The binder covers a continuous patch on one edge of the target, a bacterial short chain dehydrogenase: part of a helix, the strand beside it, and the loop that follows the strand. The binder is an antibody Fv. These interfaces and binding calls come out of structure prediction; nobody has measured them.

Target, short chain dehydrogenase: MKLKDKVAVITGSSKGIGAGIAKEYAKEGAKVVVNYASSKESADRVVAEITRNGGTAIAVQADISKIADIKRLFEEVNKAYGKLDILVNNASVWRYEMLAD
Starting Fv, VH then VL: VH: EVQLVESGGGLVQPGGSLRLSCATSGYTISDYDHHWMRQAPGKGLEWVAGIDTSSGGTSYADSVKGRFTISVDKSKNTLYLQMNSLRAEDTAVYYCARVIPPGGIVSRDDTPVWGQGTLVTVSS VL: DIQMTQSPSSLSASVGDRVTITCRASQDVGYLFNWYQQKPGKAPKLLIYYLFLLASGVPSRFSGSGSGTDYTLTISSLQPEDFATYYCQQALDLPLTFGAGTKVEIK

Backbone model:
Amino acid sequence: MKLKDKVAVITGSSKGIGAGIAKEYAKEGAKVVVNYASSKESADRVVAEITRNGGTAIAVQADISKIADIKRLFEEVNKAYGKLDILVNNASVWRYEMLAD
Amino acid sequence: EVQLVESGGGLVQPGGSLRLSCATSGYTISDYDHHWMRQAPGKGLEWVAGIDTSSGGTSYADSVKGRFTISVDKSKNTLYLQMNSLRAEDTAVYYCARVIPPGGIVSRDDTPVWGQGTLVTVSS
Amino acid sequence: DIQMTQSPSSLSASVGDRVTITCRASQDVGYLFNWYQQKPGKAPKLLIYYLFLLASGVPSRFSGSGSGTDYTLTISSLQPEDFATYYCQQALDLPLTFGAGTKVEIK
Repeated sequence: MKLKDKVAVITGSSKGIGAGIAKEYAKEGAKVVVNYASSKESADRVVAEITRNGGTAIAVQADISKIADIKRLFEEVNKAYGKLDILVNNASVWRYEMLAD
Repeated sequence: EVQLVESGGGLVQPGGSLRLSCATSGYTISDYDHHWMRQAPGKGLEWVAGIDTSSGGTSYADSVKGRFTISVDKSKNTLYLQMNSLRAEDTAVYYCARVIPPGGIVSRDDTPVWGQGTLVTVSS
Repeated sequence: DIQMTQSPSSLSASVGDRVTITCRASQDVGYLFNWYQQKPGKAPKLLIYYLFLLASGVPSRFSGSGSGTDYTLTISSLQPEDFATYYCQQALDLPLTFGAGTKVEIK
């Protein structure tokens, strides 16, 4: 298990690619936080699948566009797991220019 | 152990050229973005240039655009800054850094690491 | 470009004091915000990333906070090794931009 005892937060992980990452990290031994903004039912299904397969996960509501929600998210992670090792962040990326000739 | 070591600084006259090197070790250079920052004597920090090592995309501060070129040699795990048409205001300690991009995967062990810096003095 | 207005430019404090350093960003940068510490003759060292998270090896007396475009670094009980210059830095957009720095000196 590559991520044994690591604590990971995956932002926007109640659906899609984020949910897939959360499930895969849990398979690798991570303790996972499934973050959702509004889709509690979807997040709970991801957590249930992880725990059914012997993994560890919780769901935490946070709108990552709001500083107060991010602060609370990190506090909840610390409260549940005592640390944060990995953040999988679906935020925008820096814009670079390619060499076009 | 993650290390970045700059070299190639020195004294150069205005209009001259210099190439800085940043030797990296302890990680895979293509997994991260790399930037050059600088600090004029007694002054604050200024971002100079950045490269997405995996795609080769680059970006430059307006003050250096057209004069400086950031590049990477993945086979040597080395980042470069080619500095042309140097000016007195380019005098600074230059730092290379492995940096955290806004998106993707960020591990607590993958936080930004800066080199110790190399001094470039542009003076007549 | 995103301007970072850091204050104060310097301050004097005693060991054990609570120290607060602020930065104002010219636009909302969310949690894409870092704090650096620099001692004379040394490279900058990351203290706080993503506004709230302590870098490895950074003591818990350091904390970050933000409200709107105002961002704060707090040292809850200043120690002798904390006398340094501190820089805020936004990580939202290129060019990355830094505050002008705050020099923390022993009183």

Residue numbers simply count along each chain as shown, so they don't follow an antibody numbering scheme.

The patch has three parts. The helix offers Ile67, Ile70, Lys71 and Phe74, a mostly greasy surface that VL meets with Leu51, Phe52 and Leu53 of CDR-L2. The strand runs through Ile86, Leu87 and Val88, and CDR-H3 of VH lies along it, pairing backbone to backbone with Asp85, Leu87 and Asn89. The loop carries Trp94 and Tyr96, two large aromatics held between the chains: VH reaches them with Asp33, His35, Val99 and Pro101, and VL with Leu94 and Leu96. Each mutant below starts from the baseline, meaning the best design so far, and carries two replacements.

The first mutant combines VH Val106 to Leu with VL Asp93 to Ala. Val106 sits in CDR-H3 and pairs through its backbone with target Leu87. Asp93, in CDR-L3, only grazes target Trp94. The variant with Val106 to Leu and Asp93 to Ala binds the target far worse, by prediction, so the starting design remains the baseline. The model gives no placement clear enough to read new contacts from. Leu is longer than Val and may crowd the strand, but the pair can't be separated.

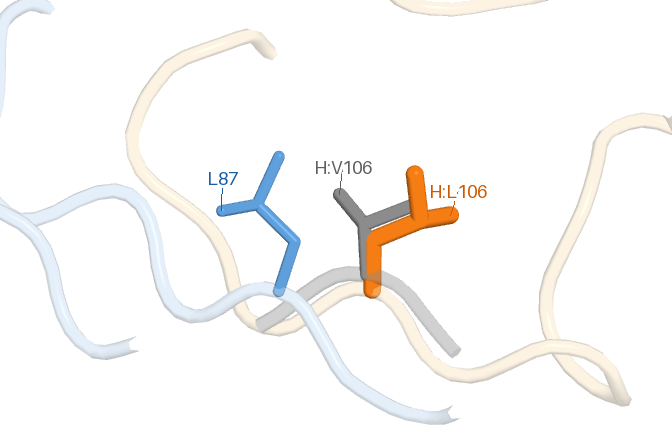
VH Val106 to Leu beside target Leu87, with the old side chain in gray, the new one in orange and the target in blue. Only one of the repeated predictions is pictured each time, with dashes for its possible hydrogen bonds; only those that persist from model to model count as bonds in the text.

The next mutant pairs VH Asp52 to Ala with VL Ala91 to Ile. Asp52, in CDR-H2, lies against target Tyr96, while Ala91, in CDR-L3, bonds through its backbone to target Trp94. Here's what the two replacements do to this binder: they raise its predicted affinity, and the mutant becomes the baseline. Ala52 now rests on target Met98, Ile91 keeps the backbone bond to Trp94, and VL Tyr50 also reaches Trp94. A likely reason is that both changes make the binder more hydrophobic around a greasy, aromatic part of the target.

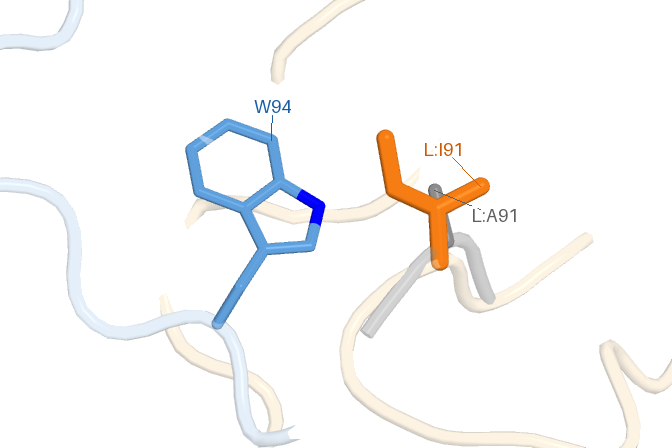
VL Ala91 to Ile beside target Trp94.

Next come VH Thr58 to Ile and VH Gly104 to Ala. In this baseline Thr58, in CDR-H2, just grazes target Met98. Gly104, in CDR-H3, holds target Asn89 through backbone hydrogen bonds. Thr58 to Ile with Gly104 to Ala makes the modelled binding much weaker, and the baseline stands. Ile58 does well on paper, pairing with the Glu97 backbone and touching Leu99, and Asp33 regains its hydrogen bond to Tyr96 as the whole binder moves. Ala104, however, loses its bonds to Asn89. Even one added methyl may be too much where the loop runs this close, though the partner replacement leaves that open.

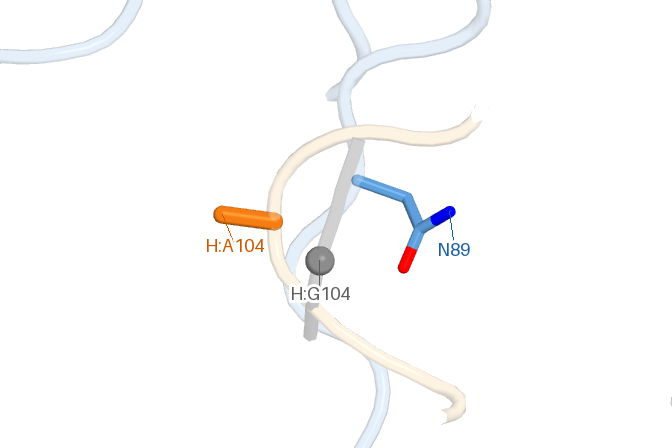
VH Gly104 to Ala beside target Asn89.

This mutant carries VH Ser107 to Pro and VL Leu92 to Tyr. Ser107, in CDR-H3, brushes target Asp85 and Ile86. Leu92, in CDR-L3, lies on Trp94 and Arg95 and pairs with the Arg95 backbone. Think of Ser107 to Pro plus Leu92 to Tyr as a predicted downgrade to binding; neither is kept. Tyr92 moves its backbone pairing to Val93, and VH Gly104 loses its bonds to Asn89. Proline has no backbone N-H to offer and is stiff, so it may disturb the neighbouring CDR-H3 pairing.

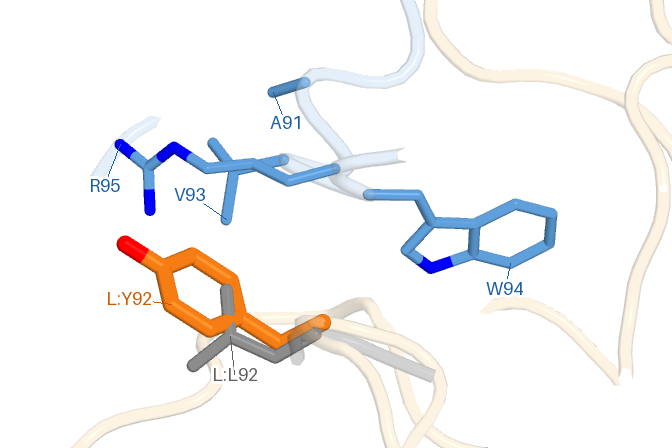
VL Leu92 to Tyr beside target Ala91, Val93, Trp94 and Arg95.

VH Pro102 to Ile is tried with VL Asp93 to Glu. Pro102, in CDR-H3, lies against Trp94 and Tyr96, and Asp93 rests on Arg95. The variant with Pro102 to Ile and Asp93 to Glu binds the target worse, probably, and the baseline is unchanged. Ile102 touches the same two aromatics, and Glu93 forms a salt bridge with Arg95. One of Gly104's bonds to Asn89 disappears. The new salt bridge evidently doesn't pay for whatever is lost, perhaps because Ile is more flexible than Pro in this loop.

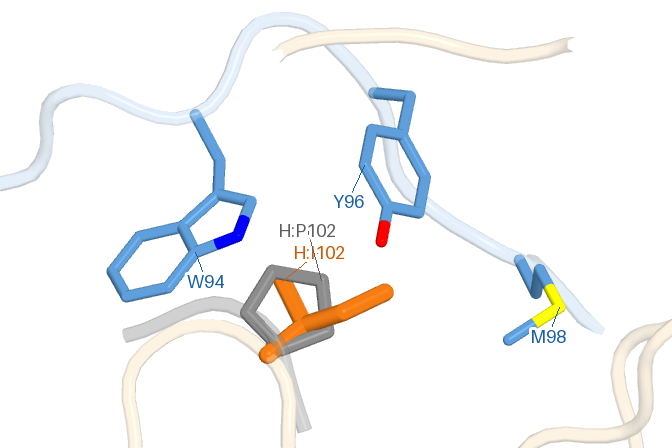
VH Pro102 to Ile beside target Trp94, Tyr96 and Met98.

The following mutant has VH Gly50 to Met and VL Asp28 to Asn. Gly50, in CDR-H2, makes slight contact with Met98; Asp28, in CDR-L1, makes slight contact with Arg95. Here's what this pair does to the binder: it leaves predicted affinity about the same, and the baseline is kept. Met50 settles on Tyr96 and VH Asp109 forms a salt bridge with Lys6, but Asp33 and Ala52 leave Met98, VL Tyr50 leaves Trp94, and Asn28 touches nothing lasting. Gains and losses may roughly cancel.

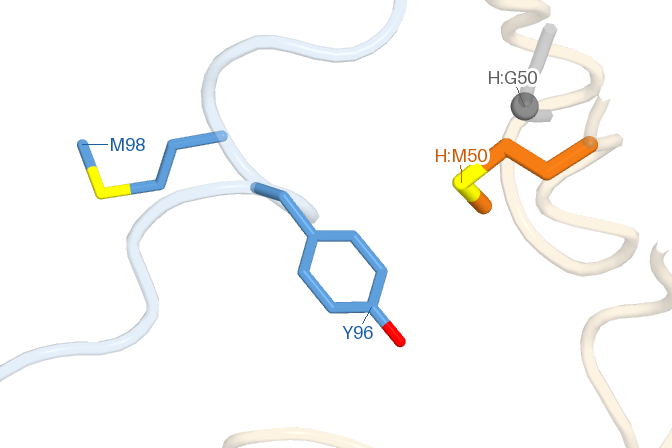
VH Gly50 to Met beside target Tyr96 and Met98.

Next, VH Ile105 to Val goes with VL Leu92 to Lys. Ile105, in CDR-H3, sits on target Val88. Leu92 lies on Trp94 and Arg95 and pairs with the Arg95 backbone. Ile105 to Val with Leu92 to Lys makes binding stronger, the model expects, and both enter the baseline. Val105 still covers Val88, while Lys92 only skims Trp94. The binder also shifts: Asp33 now hydrogen-bonds to Tyr96 and lies against both it and Trp94, leaving Met98. The smaller Val may let CDR-H3 sit more comfortably, but the contacts can't divide the credit.

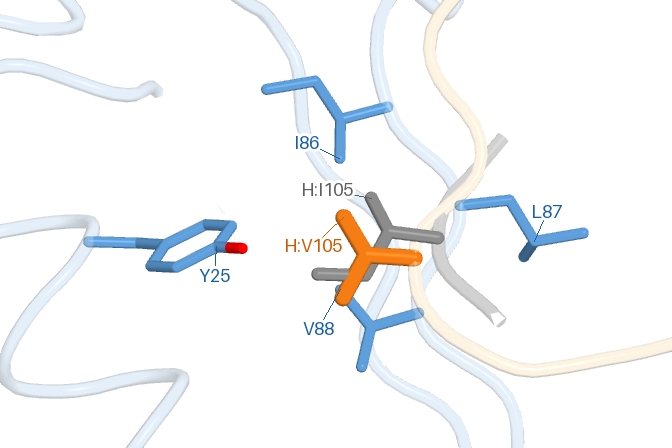
VH Ile105 to Val beside target Tyr25, Ile86, Leu87 and Val88.

This mutant joins VH Val105 to Ile, which restores the original residue, with VL Ile91 to Ser. Val105 lies on Val88, and Ile91 bonds through its backbone to Trp94. Think of Val105 to Ile plus Ile91 to Ser as a downgrade to binding, as computed; the baseline holds. Both residues keep exactly the contacts of those they replace, so the contacts don't explain the loss. Ser is smaller and more polar than Ile, which may suit the surroundings of Trp94 less well.

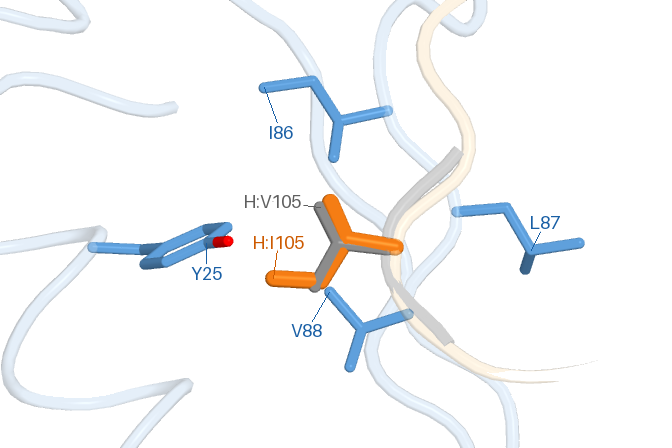
VH Val105 to Ile beside target Tyr25, Ile86, Leu87 and Val88.

Two glycines change next: VH Gly57 to Ser in CDR-H2 and VH Gly103 to Glu in CDR-H3. Gly57 lightly touches Tyr96, Glu97 and Met98, and Gly103 lightly touches Asn89, Ala91 and Ser92. The variant with Gly57 to Ser and Gly103 to Glu binds the target worse, probably, and is set aside. That comes despite added contacts: Ser57 lies on Tyr96, Glu103 pairs with the Ser92 backbone and touches Val93, and VH Lys65 forms a salt bridge with Glu97. A charged side chain against hydrophobic Val93 is a plausible cost.

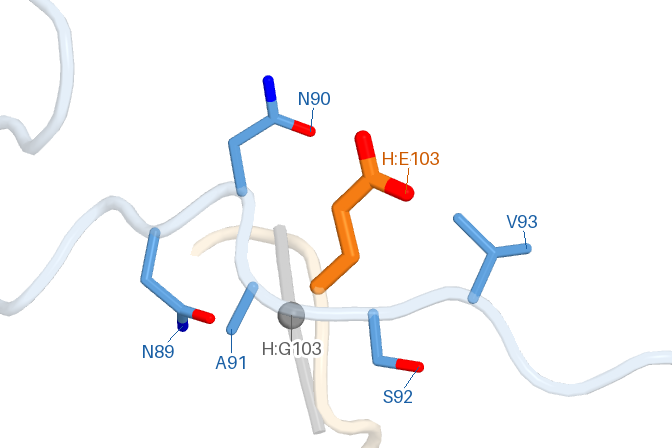
VH Gly103 to Glu beside target Asn89, Asn90, Ala91, Ser92 and Val93.

The next pair is VH Pro102 to Thr and VL Ile91 to Glu. Pro102 covers Ser92, Val93 and Trp94, and Ile91 holds Trp94 through its backbone. Here's what the pair does to this binder: it lowers predicted affinity by a large margin, and the baseline remains. Thr102's side chain gains a hydrogen bond to the Trp94 backbone and Glu91 keeps its own backbone bond, yet Asp33 and Val99 both come away from Trp94. Glu91 brings a negative charge close to a large aromatic, which may be the poorer fit.

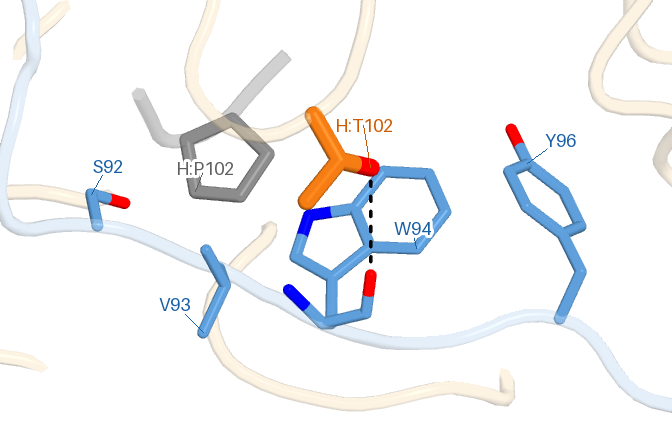
VH Pro102 to Thr beside target Ser92, Val93, Trp94 and Tyr96, with the old binder laid onto the new pose.

VH Ile100 to Phe and VH Asp109 to Gly, both in CDR-H3, come together here. Ile100 grazes Trp94, and Asp109 forms a salt bridge with target Lys6. Ile100 to Phe with Asp109 to Gly makes binding weaker, according to the model, and neither is adopted. Phe100 bonds through its backbone to Arg95, Gly109 touches nothing lasting, and the binder shifts so that Asp33 trades Trp94 and Tyr96 for Arg95 and Met98. Removing the negative charge that faces Lys6 is one likely cost.

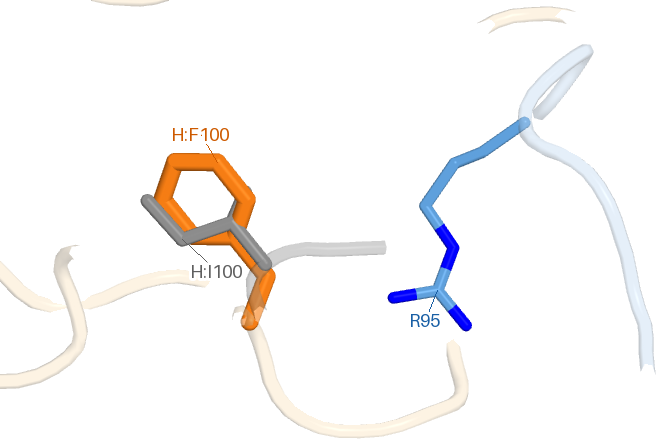
VH Ile100 to Phe beside target Arg95.

In this mutant, VH Gly104 to Met accompanies VL Leu32 to Tyr. Gly104 pairs with the Asn89 backbone, and Leu32, in CDR-L1, makes no lasting contact with the target. Think of Gly104 to Met plus Leu32 to Tyr as a large downgrade to binding, in prediction; the baseline is untouched. Tyr32 now rests on the target's Ala91, and Pro101 reaches Trp94, but the Asn89 pairing is gone and Asp33 leaves Trp94. Met's long side chain probably doesn't fit where a glycine runs close to the strand.

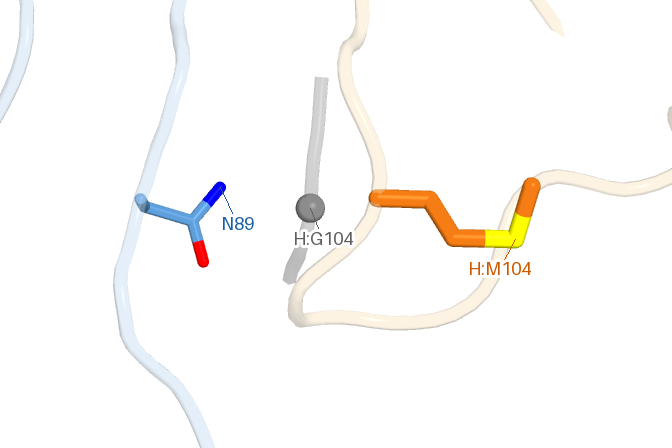
VH Gly104 to Met beside target Asn89.

VH Gly104 to Gln appears with VL Leu53 to Pro. Gly104 makes the same pairing with Asn89, and Leu53, in CDR-L2, lies on target Phe74 and Leu84. The variant with Gly104 to Gln and Leu53 to Pro binds the target far worse, probably, and is dropped. The predicted arrangement is too uncertain to give new contacts. Gln's bulk is a likely problem at position 104, though Leu53 to Pro may share the blame.

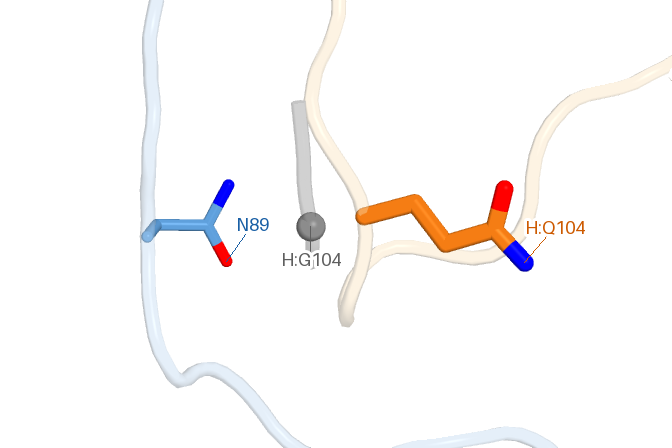
VH Gly104 to Gln beside target Asn89.

Two neighbours in CDR-H3 change next, VH Ser107 to Leu and VH Arg108 to Tyr. Ser107 grazes Asp85 and Ile86. Arg108 lies on Leu84 and Asp85 and pairs with the Asp85 backbone. Here's what the pair does to this binder: it cuts predicted affinity sharply, and the baseline stays. Leu107 rests on Ile86, and Tyr108 keeps both its backbone pairing and its contact with Asp85, but leaves Leu84. Tyr can't supply the positive charge that Arg holds beside Asp85, which probably matters.

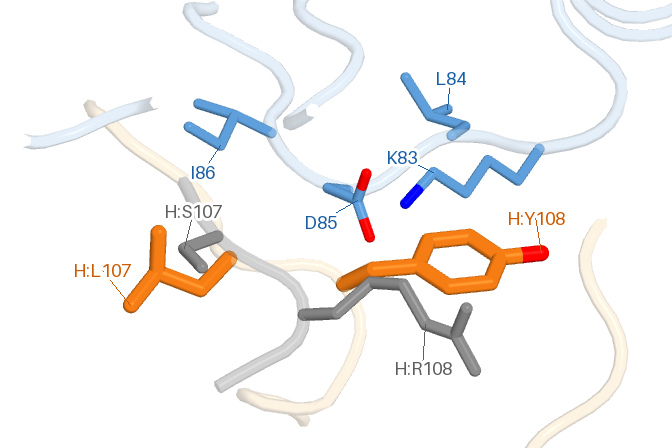
VH Ser107 to Leu and Arg108 to Tyr beside target Lys83, Leu84, Asp85 and Ile86.

A related mutant has VH Ser107 to Arg and VH Arg108 to Tyr, replacing residues with the contacts just described. Ser107 to Arg with Arg108 to Tyr makes binding much weaker, the prediction says, and the baseline is kept. Tyr108 again pairs with Asp85, while Arg107 merely grazes it. A positive charge one position along doesn't seem to stand in for Arg108.

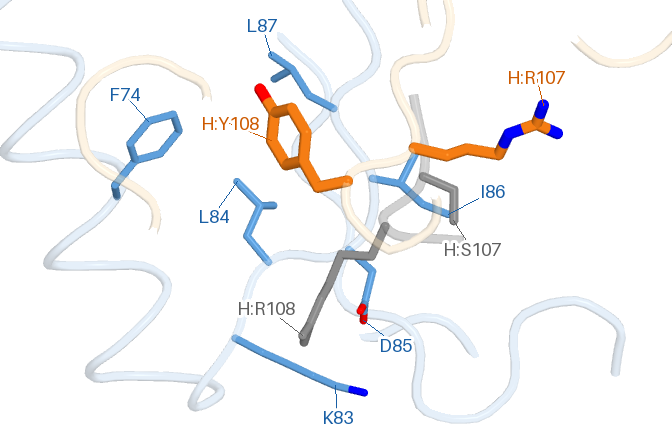
VH Ser107 to Arg and Arg108 to Tyr beside target Phe74, Lys83, Leu84, Asp85, Ile86 and Leu87.

The next mutant combines VH Val106 to Met with VL Phe52 to Ile. Val106 pairs with the Leu87 backbone, and Phe52, in CDR-L2, spreads over Ile67, Ile70, Lys71 and Phe74. Think of Val106 to Met plus Phe52 to Ile as a large predicted downgrade to binding, and neither is kept. No reliable new contacts can be read. Ile is smaller than Phe and has no ring, so it probably covers the helix less fully, while Met is longer than Val; which matters more is unresolved.

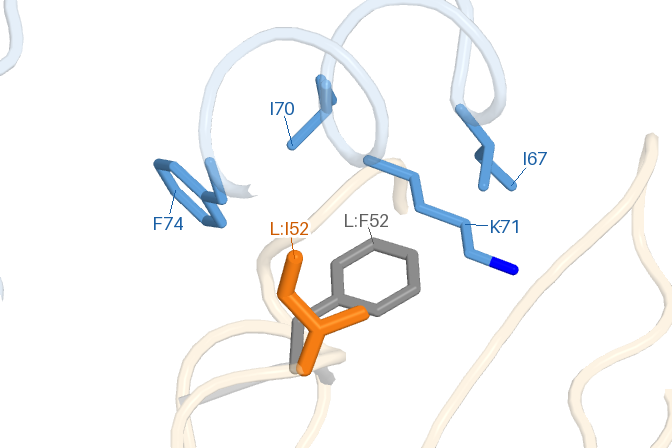
VL Phe52 to Ile beside target Ile67, Ile70, Lys71 and Phe74.

VH Pro112 to Ser is paired with VL Leu32 to Ile. Pro112, near the end of CDR-H3, and Leu32, in CDR-L1, both lack lasting contact with the target. The variant with Pro112 to Ser and Leu32 to Ile binds the target better, probably, and becomes the baseline. Ser112 and Ile32 make no lasting contact either, so the interface doesn't explain the gain. An effect on the shape of the loops is possible, but nothing here shows it.

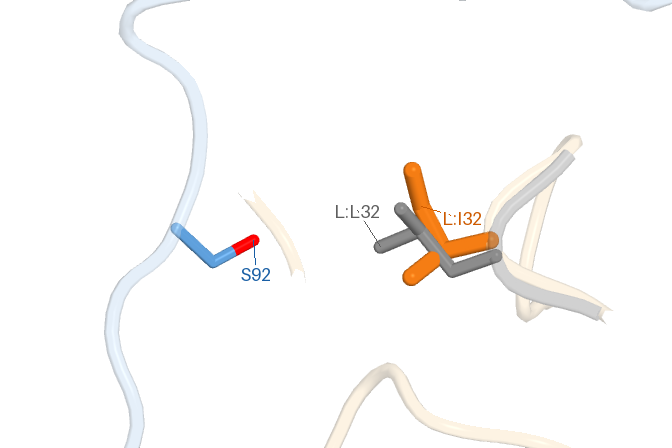
VL Leu32 to Ile near target Ser92.

VH Asp33 to Met comes with VH Thr58 to His. Asp33, in CDR-H1, lies on Trp94 and Tyr96 and hydrogen-bonds to Tyr96. Thr58 pairs with the Glu97 backbone. Here's what the pair does to this binder: it lowers predicted affinity, and the baseline stands. Met33 still covers both aromatics and His58 keeps its pairing while adding Leu99, but the bond to Tyr96 is gone. Met's side chain can't replace Asp's charged, hydrogen-bonding group, which is the likeliest loss.

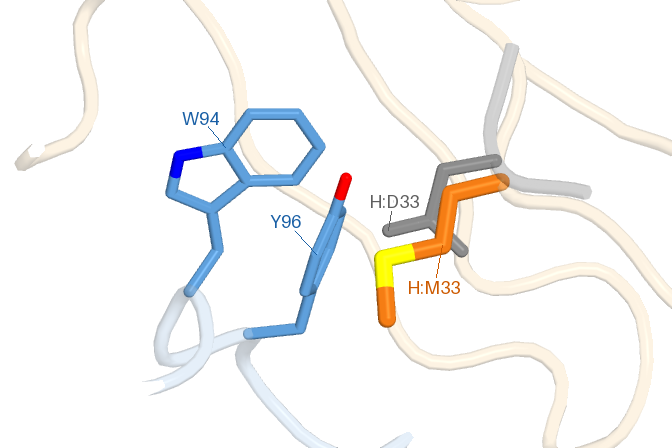
VH Asp33 to Met beside target Trp94 and Tyr96.

The best design overall is therefore the mutant that brought in Ser112 and Ile32. It differs from the start by VH Asp52 to Ala, Ile105 to Val and Pro112 to Ser, and by VL Leu32 to Ile, Ala91 to Ile and Leu92 to Lys. Its interface is predicted with confidence, and its binding is computed to be far stronger than the starting design's.

Best design, VH then VL: VH: EVQLVESGGGLVQPGGSLRLSCATSGYTISDYDHHWMRQAPGKGLEWVAGIATSSGGTSYADSVKGRFTISVDKSKNTLYLQMNSLRAEDTAVYYCARVIPPGGVVSRDDTSVWGQGTLVTVSS VL: DIQMTQSPSSLSASVGDRVTITCRASQDVGYIFNWYQQKPGKAPKLLIYYLFLLASGVPSRFSGSGSGTDYTLTISSLQPEDFATYYCQQIKDLPLTFGAGTKVEIK

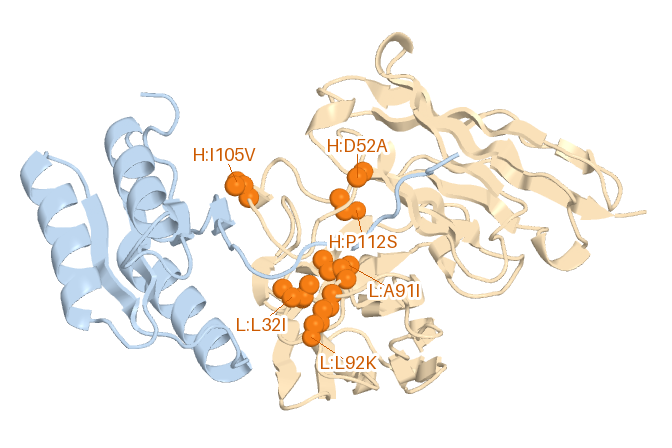
The whole complex, with the target in pale blue, the binder in pale orange, and the side chains that differ from the start as orange spheres.

What the predictions favor for this target begins with CDR-H3 along the strand. Position 104 should stay Gly: Ala, Met and Gln all come with large losses, though each has a partner. Position 106 favors Val over the longer Leu and Met, with the same caution. Position 105 needs a small hydrophobic side chain on Val88, and Val looks preferable to Ile, again only in pairs. Arg108 is worth keeping for its positive charge beside Asp85, and Asp109 for its negative charge facing Lys6. Pro102 is the safer choice over Ile or Thr.

Around the aromatic loop, VH Asp33 suits Tyr96 as a hydrogen-bonding partner, and VL position 91 favors a hydrophobic residue, with Ile ahead of Ala, Ser and Glu in the pairs tried. On the helix, a large aromatic at VL Phe52 fits the greasy patch, though its one replacement came with a change at Val106.

Avoid bulk at Gly104, a negative charge at VH position 103 or VL position 91, and trading away Arg108. Charge near Trp94 isn't ruled out everywhere, since Lys92 is part of the best design. Don't judge a replacement by added contacts alone, since several mutants gain them and are still predicted to bind worse. Because every mutant changes two residues, testing these replacements singly would be the most useful next step.